Side-chain substitutions in a nanobody directed at FtsQ

The target was the POTRA domain of the cell division protein FtsQ from Caulobacter vibrioides.

Target sequence: FRLKTVHIRGASATAQADILKASGLYLDQPTLGMDLADVRDRVQGVGWVKDAKVVRMLPDTVLIAVEER

Starting nanobody, numbered sequentially along its chain: QVQLQESGGGLVQPGGSLRLSCIASGRTDSLEVVGWFRQVPGKERTFVSGIGWRSDSTYYVNSVKGRFTISRDRAKNTVYLQMNSLKPEDTAVYYCAAMEDGGLFSYWGQGTQVTVSS

This is the structural model for those sequences.
């Protein structure tokens, strides 16, 4: 199982770029061994993000849901 | 379309410092983030740090905050990772990586070995 897609919810299209940059996710990253807590911590480090949830959607997708401040 | 070349790895004692360099060439206009991953044998690559190619926004994994600093020289298309207060657990192959607009990290350098050992 390898990462192909990241879906971002709770942010405008322009703001989604900031989330994707902070996530540190890479193409073909193994999805089963992924440390979702590390991803969430990086996303929550973005200044306008109040809260983040990161969900593994096997086999190839990660969902990042954010709440804006 | 983008080529990345790292340099600056080596052997250092705990508490020491190294600076890694990554030169980007080719069609660099479409890059969004350039940064660093590291890999220990038998494990996947893990994110270390990134810098926005246009914005200069910086990103760090928590384990390196306060010890590593990412920067760039726009004139040379070069990204630097200053690594201070190095620990044995920082030992890894460090890869320069790049993300295009709207994508995931998908361009990779060849890697440079960093070894922290007494």
């Amino acid at each position: 199982f390898r990462l192909k897609t990241v879906h971002i919810r709770g942010a405008s299209a322009t703001a989604q770029a900031d989330i994707l940059k902070a996530s540190g996710l890479y193409l073909d990253q193994p999805t089963l061994g992924m440390d979702l807590a590390d991803v969430r911590d990086r996303v929550q480090g973005v200044g306008w993000v109040k809260d983040a949830k990161v969900v593994r959607m096997l086999p190839d997708t990660v969902l990042i849901a954010v709440e804006e401040r | 379309q983008v080529q990345l070349q790292e340099s600056g790895g080596g052997l250092v004692q705990p508490g020491g410092s190294l600076r890694l360099s990554c030169i980007a060439s080719g069609r660099t206009d479409s890059l969004e983030v350039v940064g660093w991953f590291r890999q220990v044998p038998g494990k996947e690559r893990t994110f270390v740090s990134g810098i926005g190619w246009r914005s200069d926004s910086t990103y760090y994994v928590n384990s390196v905050k306060g010890r590593f600093t990412i920067s760039r020289d726009r004139a040379k298309n070069t990204v630097y990772l200053q690594m201070n207060s190095l620990k044995p657990e920082d030992t890894a192959v460090y890869y320069c990586a790049a993300m295009e607009d709207g994508g995931l990290f998908s361009y990779w350098g060849q890697g440079t070995q960093v070894t922290v050992s007494s």

Every structure and every effect on binding described here was computed, not measured.

1. When the binder received methionine 99 to arginine, glycine 102 to glutamate and phenylalanine 105 to tyrosine, predicted affinity fell sharply. In the starting design, which served as the reference, these CDR3 residues had unequal roles. Met99 lay against target Leu20 and Lys21, Gly102 grazed Leu20, and Phe105 rested on target Gly24 and Tyr26. The variant could not be placed reliably on the target. Repulsion between the new arginine and Lys21 was one possible cause, but the three effects were inseparable.

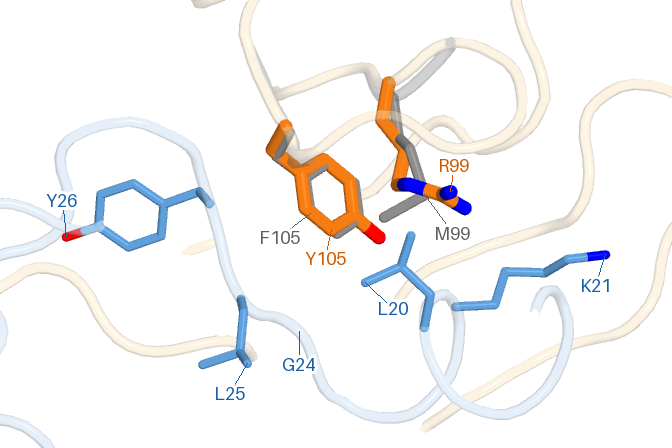
Phenylalanine 105 to tyrosine and methionine 99 to arginine, with old side chains in gray, new ones in orange, and target Leu20, Lys21, Gly24, Leu25 and Tyr26 in blue. Each close-up shows one of several predicted models, with close polar atoms joined by dashes; the discussion ignores those that don't recur across predictions.

2. The glycine 52 to aspartate variant's predicted grip on the target was tighter than before. Gly52, in CDR2, had made no lasting contact, whereas the aspartate lay against target Lys21 and formed a salt bridge with it. Pairing a carboxylate with the lysine's positive charge probably accounted for the gain. This variant became the reference.

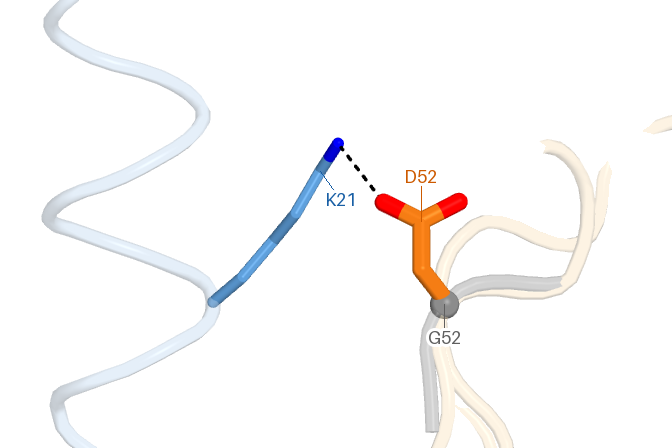
Glycine 52 to aspartate, beside target Lys21.

3. With aspartate 52 to threonine, leucine 104 to aspartate and phenylalanine 105 to isoleucine, the binder was predicted to grip the target far worse. No dependable complex emerged. In the reference, Leu104 of CDR3 nestled among target Leu3, Val6, Leu20, Leu25, Tyr26 and Leu27, a hydrophobic patch where burying a charge would probably be costly. The variant also lacked the carboxylate at 52 and the ring at 105, so no single loss could be blamed.

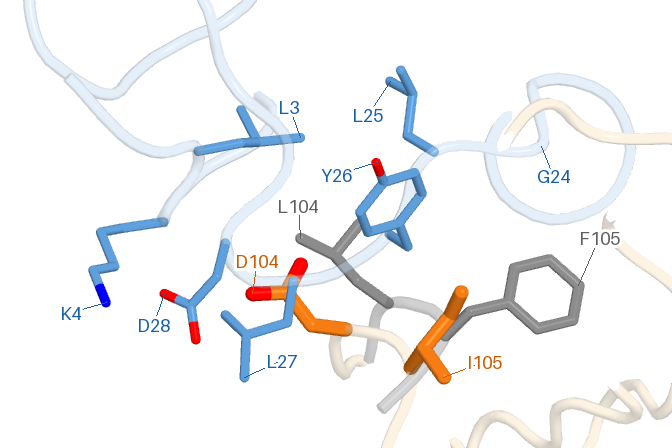
Leucine 104 to aspartate and phenylalanine 105 to isoleucine, overlaid on the reference pose, with target residues including Leu3, Leu25, Tyr26 and Leu27.

4. What glutamate 32 to serine and glycine 102 to serine did to predicted binding was improve it. Glu32, in CDR1, had formed a salt bridge with target Lys21, which Ser32 only brushed. Position 102 grazed target Leu20 both before and after. With binder Asp52 already paired to the lysine, a second carboxylate may have been dispensable, although the contacts did not reveal which substitution helped. Both serines entered the reference.

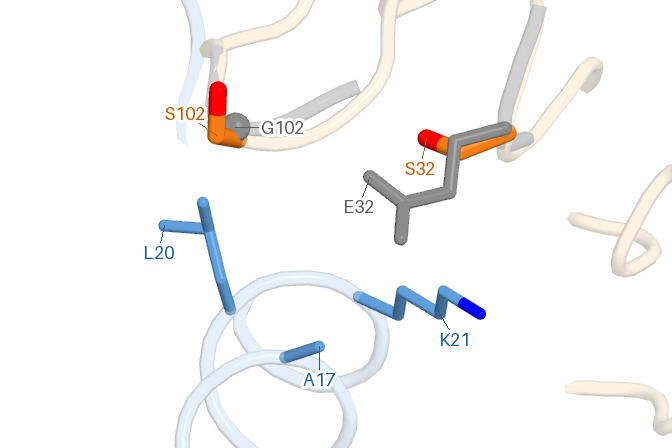
Glutamate 32 to serine and glycine 102 to serine, with target Ala17, Leu20 and Lys21.

5. The predicted effect of valine 33 to alanine, glutamate 100 to aspartate and aspartate 101 to glutamate was that binding became much weaker. Val33, in CDR1, had leaned on target Lys21, while the two acidic CDR3 residues had no regular partner on the target. The variant had no well-defined bound position. Trimming the valine might have cost some packing, but the contacts did not explain so large a loss.

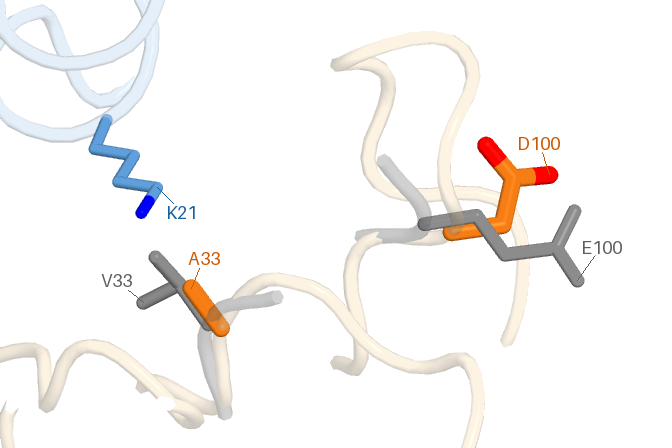
Valine 33 to alanine and glutamate 100 to aspartate, overlaid on the reference pose near target Lys21.

6. When leucine 31 to isoleucine and aspartate 101 to glutamate were put into the binder, predicted affinity held roughly level. Neither position engaged the target consistently in either form, and both substitutions preserved the character of the side chain. Elsewhere, binder Met99 lost contact with target Leu20 at no evident cost. The reference was retained.

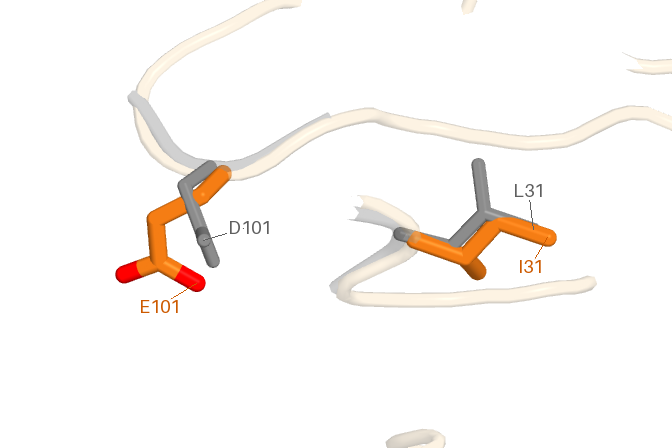
Leucine 31 to isoleucine and aspartate 101 to glutamate, with no target residue near enough to draw.

7. For the variant carrying valine 33 to alanine, valine 34 to isoleucine and serine 102 to glycine, the modelled grip was hardly tighter or looser than before. Ala33 still reached target Lys21, position 34 remained without a steady contact, and Gly102 gave up a light touch on target Leu20. Binder Phe37 gained contact with target Gly24, while binder Asp52 came near the like charge of target Asp18. Alanine at 33 was thus tolerable here, and probably not the whole explanation for variant 5. The reference stood.

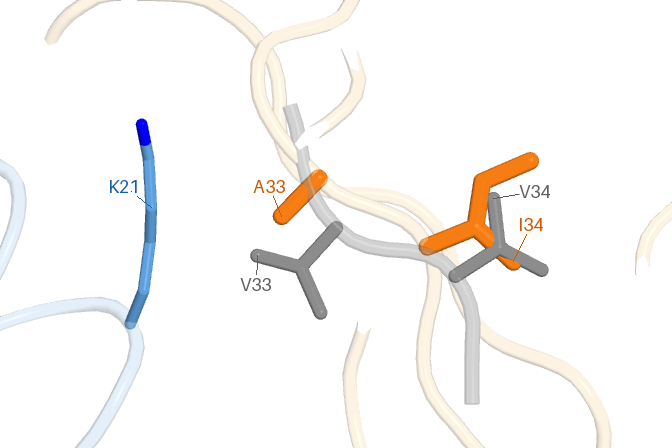
Valine 33 to alanine and valine 34 to isoleucine, with target Lys21.

8. With aspartate 29 to phenylalanine, glutamate 100 to aspartate and serine 106 to methionine, the binder was predicted to grip the target better. Only position 106, in CDR3, had a steady contact, lying against target Leu27 before and after. A long nonpolar methionine plausibly suited that leucine better than a small polar serine, but its contribution was not isolated. The gain came although binder Met99 lost contact with target Leu20, and binder Leu104 with target Leu3 and Val6. All three substitutions were carried forward in the new reference.

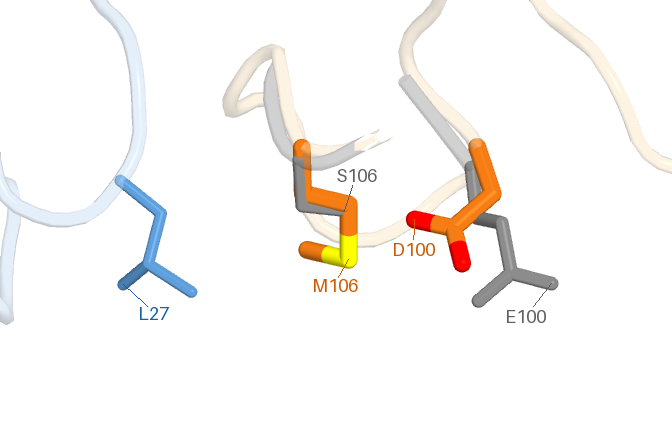
Serine 106 to methionine and glutamate 100 to aspartate, with target Leu27.

9. Relative to the reference, what aspartate 56 to glycine and methionine 99 to alanine did to computed binding was reduce it greatly. Position 56, in CDR2, had no lasting target contact in either form. Met99 had lain against target Lys21, which the short alanine no longer reached, making this the likelier source of the loss. In addition, binder Arg45 lost a backbone hydrogen bond to target Tyr26, and binder Asp52 approached the negative charge of target Asp18.

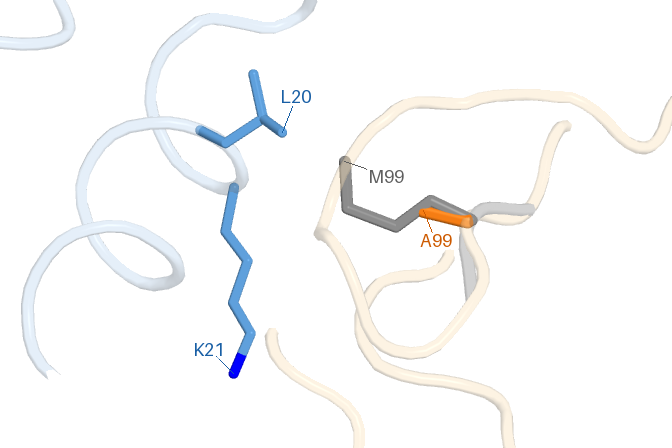
Methionine 99 to alanine, with target Leu20 and Lys21.

10. The expected effect of valine 33 to alanine, aspartate 52 to serine and methionine 99 to alanine was weaker binding. All three positions had bordered target Lys21. Ala33 kept its contact, Ser52 replaced the salt bridge with a hydrogen bond, and Ala99 lost touch. Meanwhile binder Gly103 gained a main-chain hydrogen bond with that lysine, and binder Leu104 and Phe105 gained contacts with target Leu20 and Lys21, respectively. These additions may have explained why the loss was milder than in variant 9.

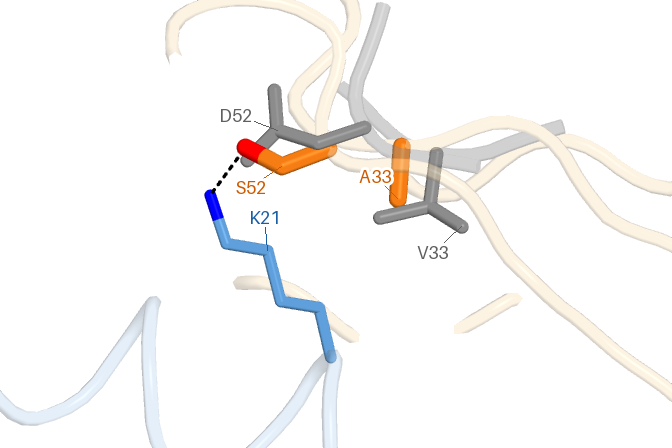
Aspartate 52 to serine and valine 33 to alanine, beside target Lys21.

11. When leucine 31 to isoleucine and arginine 54 to asparagine were introduced, computed affinity stayed about the same. Neither the CDR1 position nor the CDR2 position met the target steadily before or after, which probably explained why even the removal of a positive charge mattered little. Neither substitution was kept.

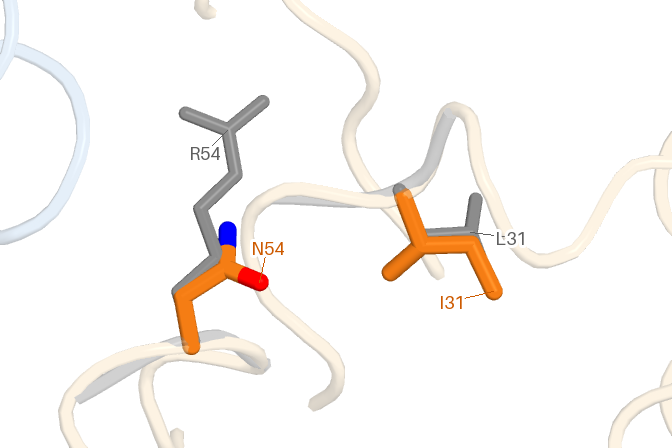
Arginine 54 to asparagine and leucine 31 to isoleucine, with no target residue close enough to show.

12. The variant with valine 33 to glutamine, serine 102 to isoleucine and glycine 103 to valine had a far looser predicted grip than the reference. Val33 had rested on target Lys21, Ser102 had skimmed target Leu20, and Gly103 had lightly touched Leu20 and Leu25. Every replacement was larger, so crowding was plausible, and valine may also have restricted a loop shape that glycine allowed. The variant yielded no trustworthy complex in which to check either idea.

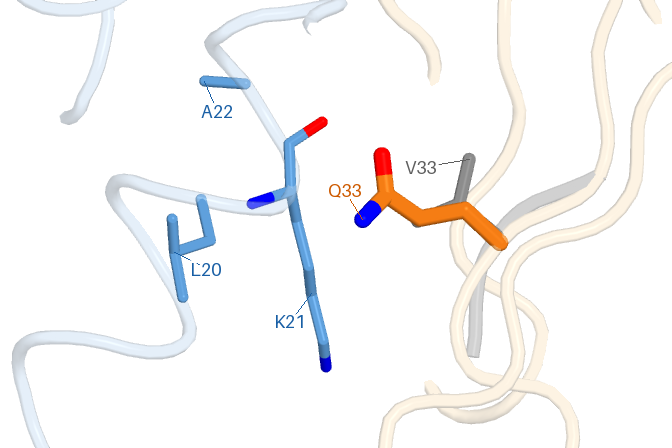
Valine 33 to glutamine, overlaid on the reference pose, with target Leu20, Lys21 and Ala22.

13. With serine 102 to methionine, phenylalanine 105 to valine and methionine 106 to phenylalanine, the modelled binder gripped the target much worse. Its placement became uncertain. In the reference, Phe105 lay against target Gly24 and Tyr26 while its backbone hydrogen-bonded to that of target Leu25 and Leu27, and Met106 also met Leu27. Valine could in principle make the same backbone bonds, but losing the broad ring while adding bulk nearby may have unseated this stretch of CDR3.

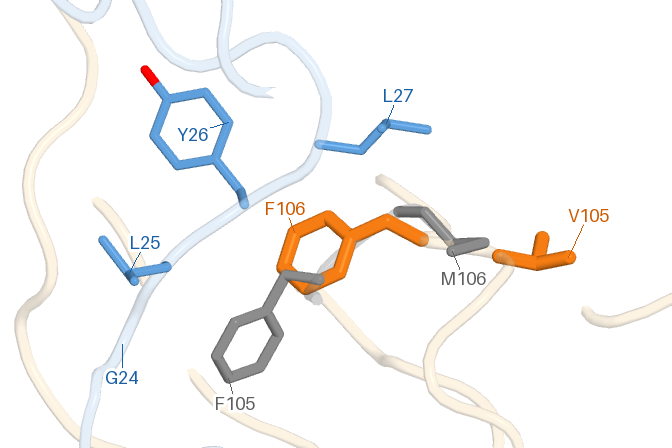
Phenylalanine 105 to valine and methionine 106 to phenylalanine, overlaid on the reference pose, with target Gly24 through Leu27.

14. What tyrosine 59 to glutamate did to predicted binding was reduce it severely. Tyr59, in CDR2, had pressed against target Lys21 and Ala22, and the variant found no reliable bound arrangement. Because the substitution stood alone, the loss could be assigned to it. A nearby lysine was evidently not enough to make an acid useful, and this position probably depended on the ring's packing surface.

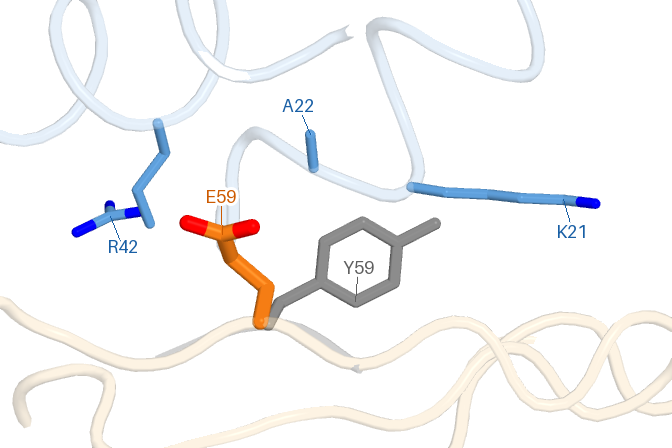
Tyrosine 59 to glutamate, overlaid on the reference pose, with target Lys21, Ala22 and Arg42.

15. The computed effect of serine 32 to glutamine, tyrosine 59 to isoleucine and glycine 103 to glutamine was far weaker binding. The new contacts could not be established. Ser32 and Gly103 had only brushed the target, and glutamines may have been too large in their place. Isoleucine kept position 59 hydrophobic but lacked the flat ring that had met target Lys21 and Ala22. Any of the three could have contributed.

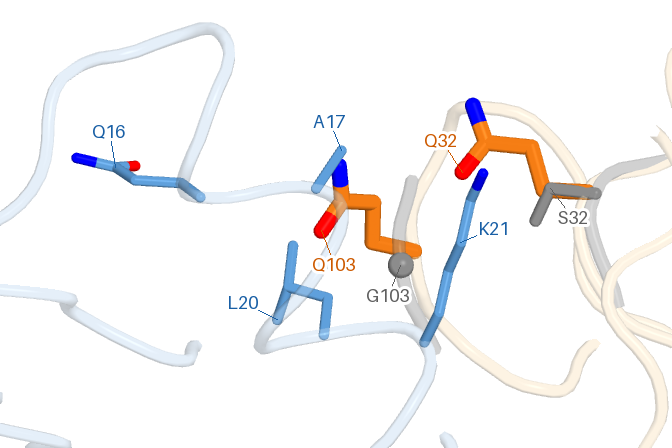
Glycine 103 to glutamine and serine 32 to glutamine, overlaid on the reference pose, with target Gln16, Ala17, Leu20 and Lys21.

16. When the binder received arginine 54 to asparagine and aspartate 101 to glutamate, predicted affinity essentially held. Neither old nor new residues made persistent contact with the target, in agreement with variants 6 and 11, where these substitutions had appeared separately. The reference was unchanged.

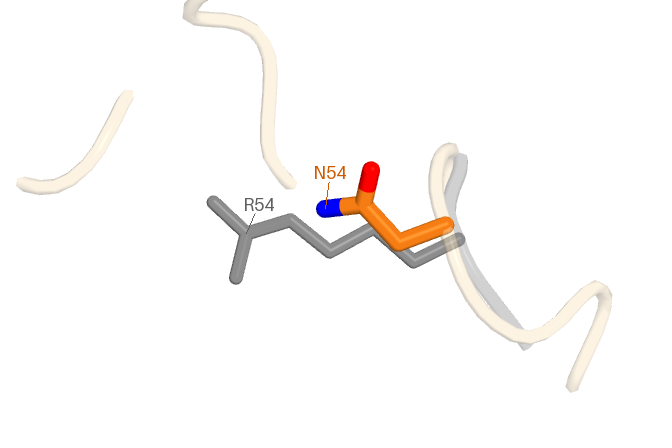
Arginine 54 to asparagine, with no target residue within drawing distance.

17. For the variant combining tyrosine 59 to histidine, glycine 103 to serine and phenylalanine 105 to tyrosine, the expected grip was much looser than before. No clear binding mode was obtained. Histidine offered target Lys21 and Ala22 a smaller, more polar ring, serine added a side chain near target Leu20 and Leu25, and tyrosine added a hydroxyl to the ring that had met target Gly24 and Tyr26. Keeping both positions aromatic was not sufficient in this combination.

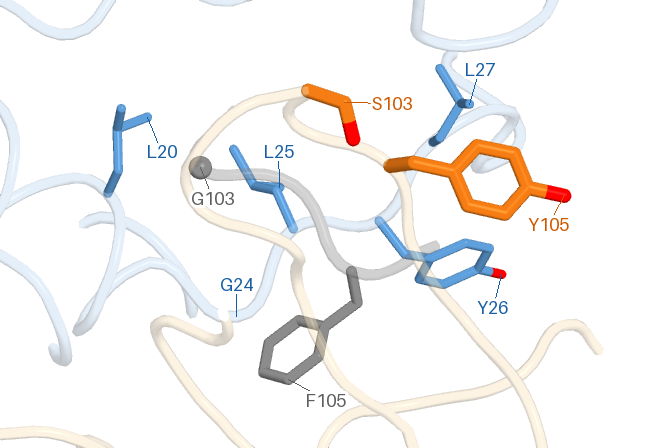
Phenylalanine 105 to tyrosine and glycine 103 to serine, overlaid on the reference pose, with target Leu20 and Gly24 through Leu27.

18. With methionine 99 to alanine alone, the binder was predicted to grip the target far worse. The methionine's contact with target Lys21 disappeared, and alanine supplied no other. Lysine has a hydrocarbon stem beneath its charged tip, and the long, flexible methionine probably helped to cover it. This substitution was therefore enough to produce a loss like that of variant 9.

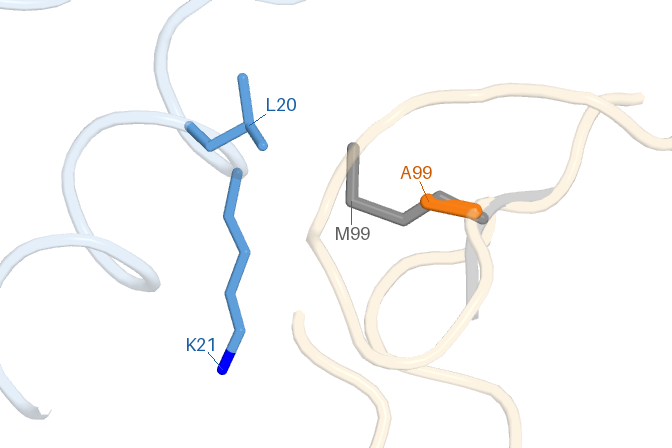
Methionine 99 to alanine, beside target Leu20 and Lys21.

The best design overall was variant 8, which was predicted to bind far better than the starting nanobody. It carried aspartate 29 to phenylalanine, glutamate 32 to serine, glycine 52 to aspartate, glutamate 100 to aspartate, glycine 102 to serine and serine 106 to methionine.

Final sequence: QVQLQESGGGLVQPGGSLRLSCIASGRTFSLSVVGWFRQVPGKERTFVSGIDWRSDSTYYVNSVKGRFTISRDRAKNTVYLQMNSLKPEDTAVYYCAAMDDSGLFMYWGQGTQVTVSS

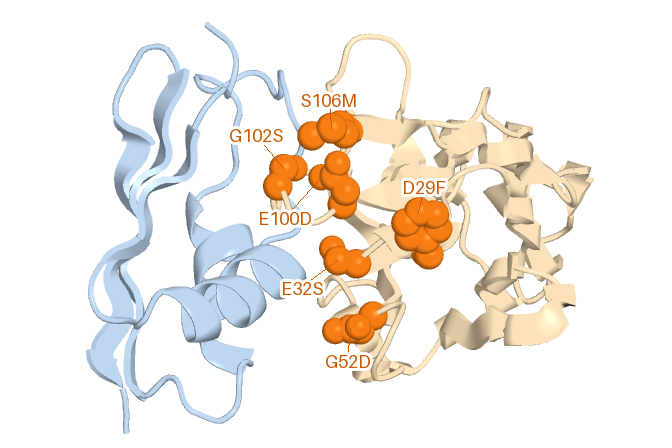
The whole final complex, with the target in pale blue, the binder in pale orange, and side chains that differ from the start as orange spheres.

The predictions favored a binder that surrounded target Lys21 with both charge and packing: an aspartate at 52 for the salt bridge, a tyrosine ring at 59, a long nonpolar side chain at 99 and a small nonpolar one at 33. Single substitutions supported the first three preferences.

They also favored a hydrophobic CDR3 segment along target Gly24 to Leu27, with leucine at 104, phenylalanine and its backbone hydrogen bonds at 105, and methionine at 106, although this evidence came only from combined substitutions. The binder's framework, which was never varied, completed the interface: Phe37, Arg45 and Trp108 met target Tyr26, Glu44 met target Pro30, and Phe47 met target Gly24 and Arg42.

The clearest things to avoid in the binder were alanine at 99 and glutamate at 59. Less certainly, the predictions disfavored a charge at 104 and the replacement of Gly103 or Phe105. The substitutions tried at 31, 54 and 101, outside the steady contacts, offered no predicted gain.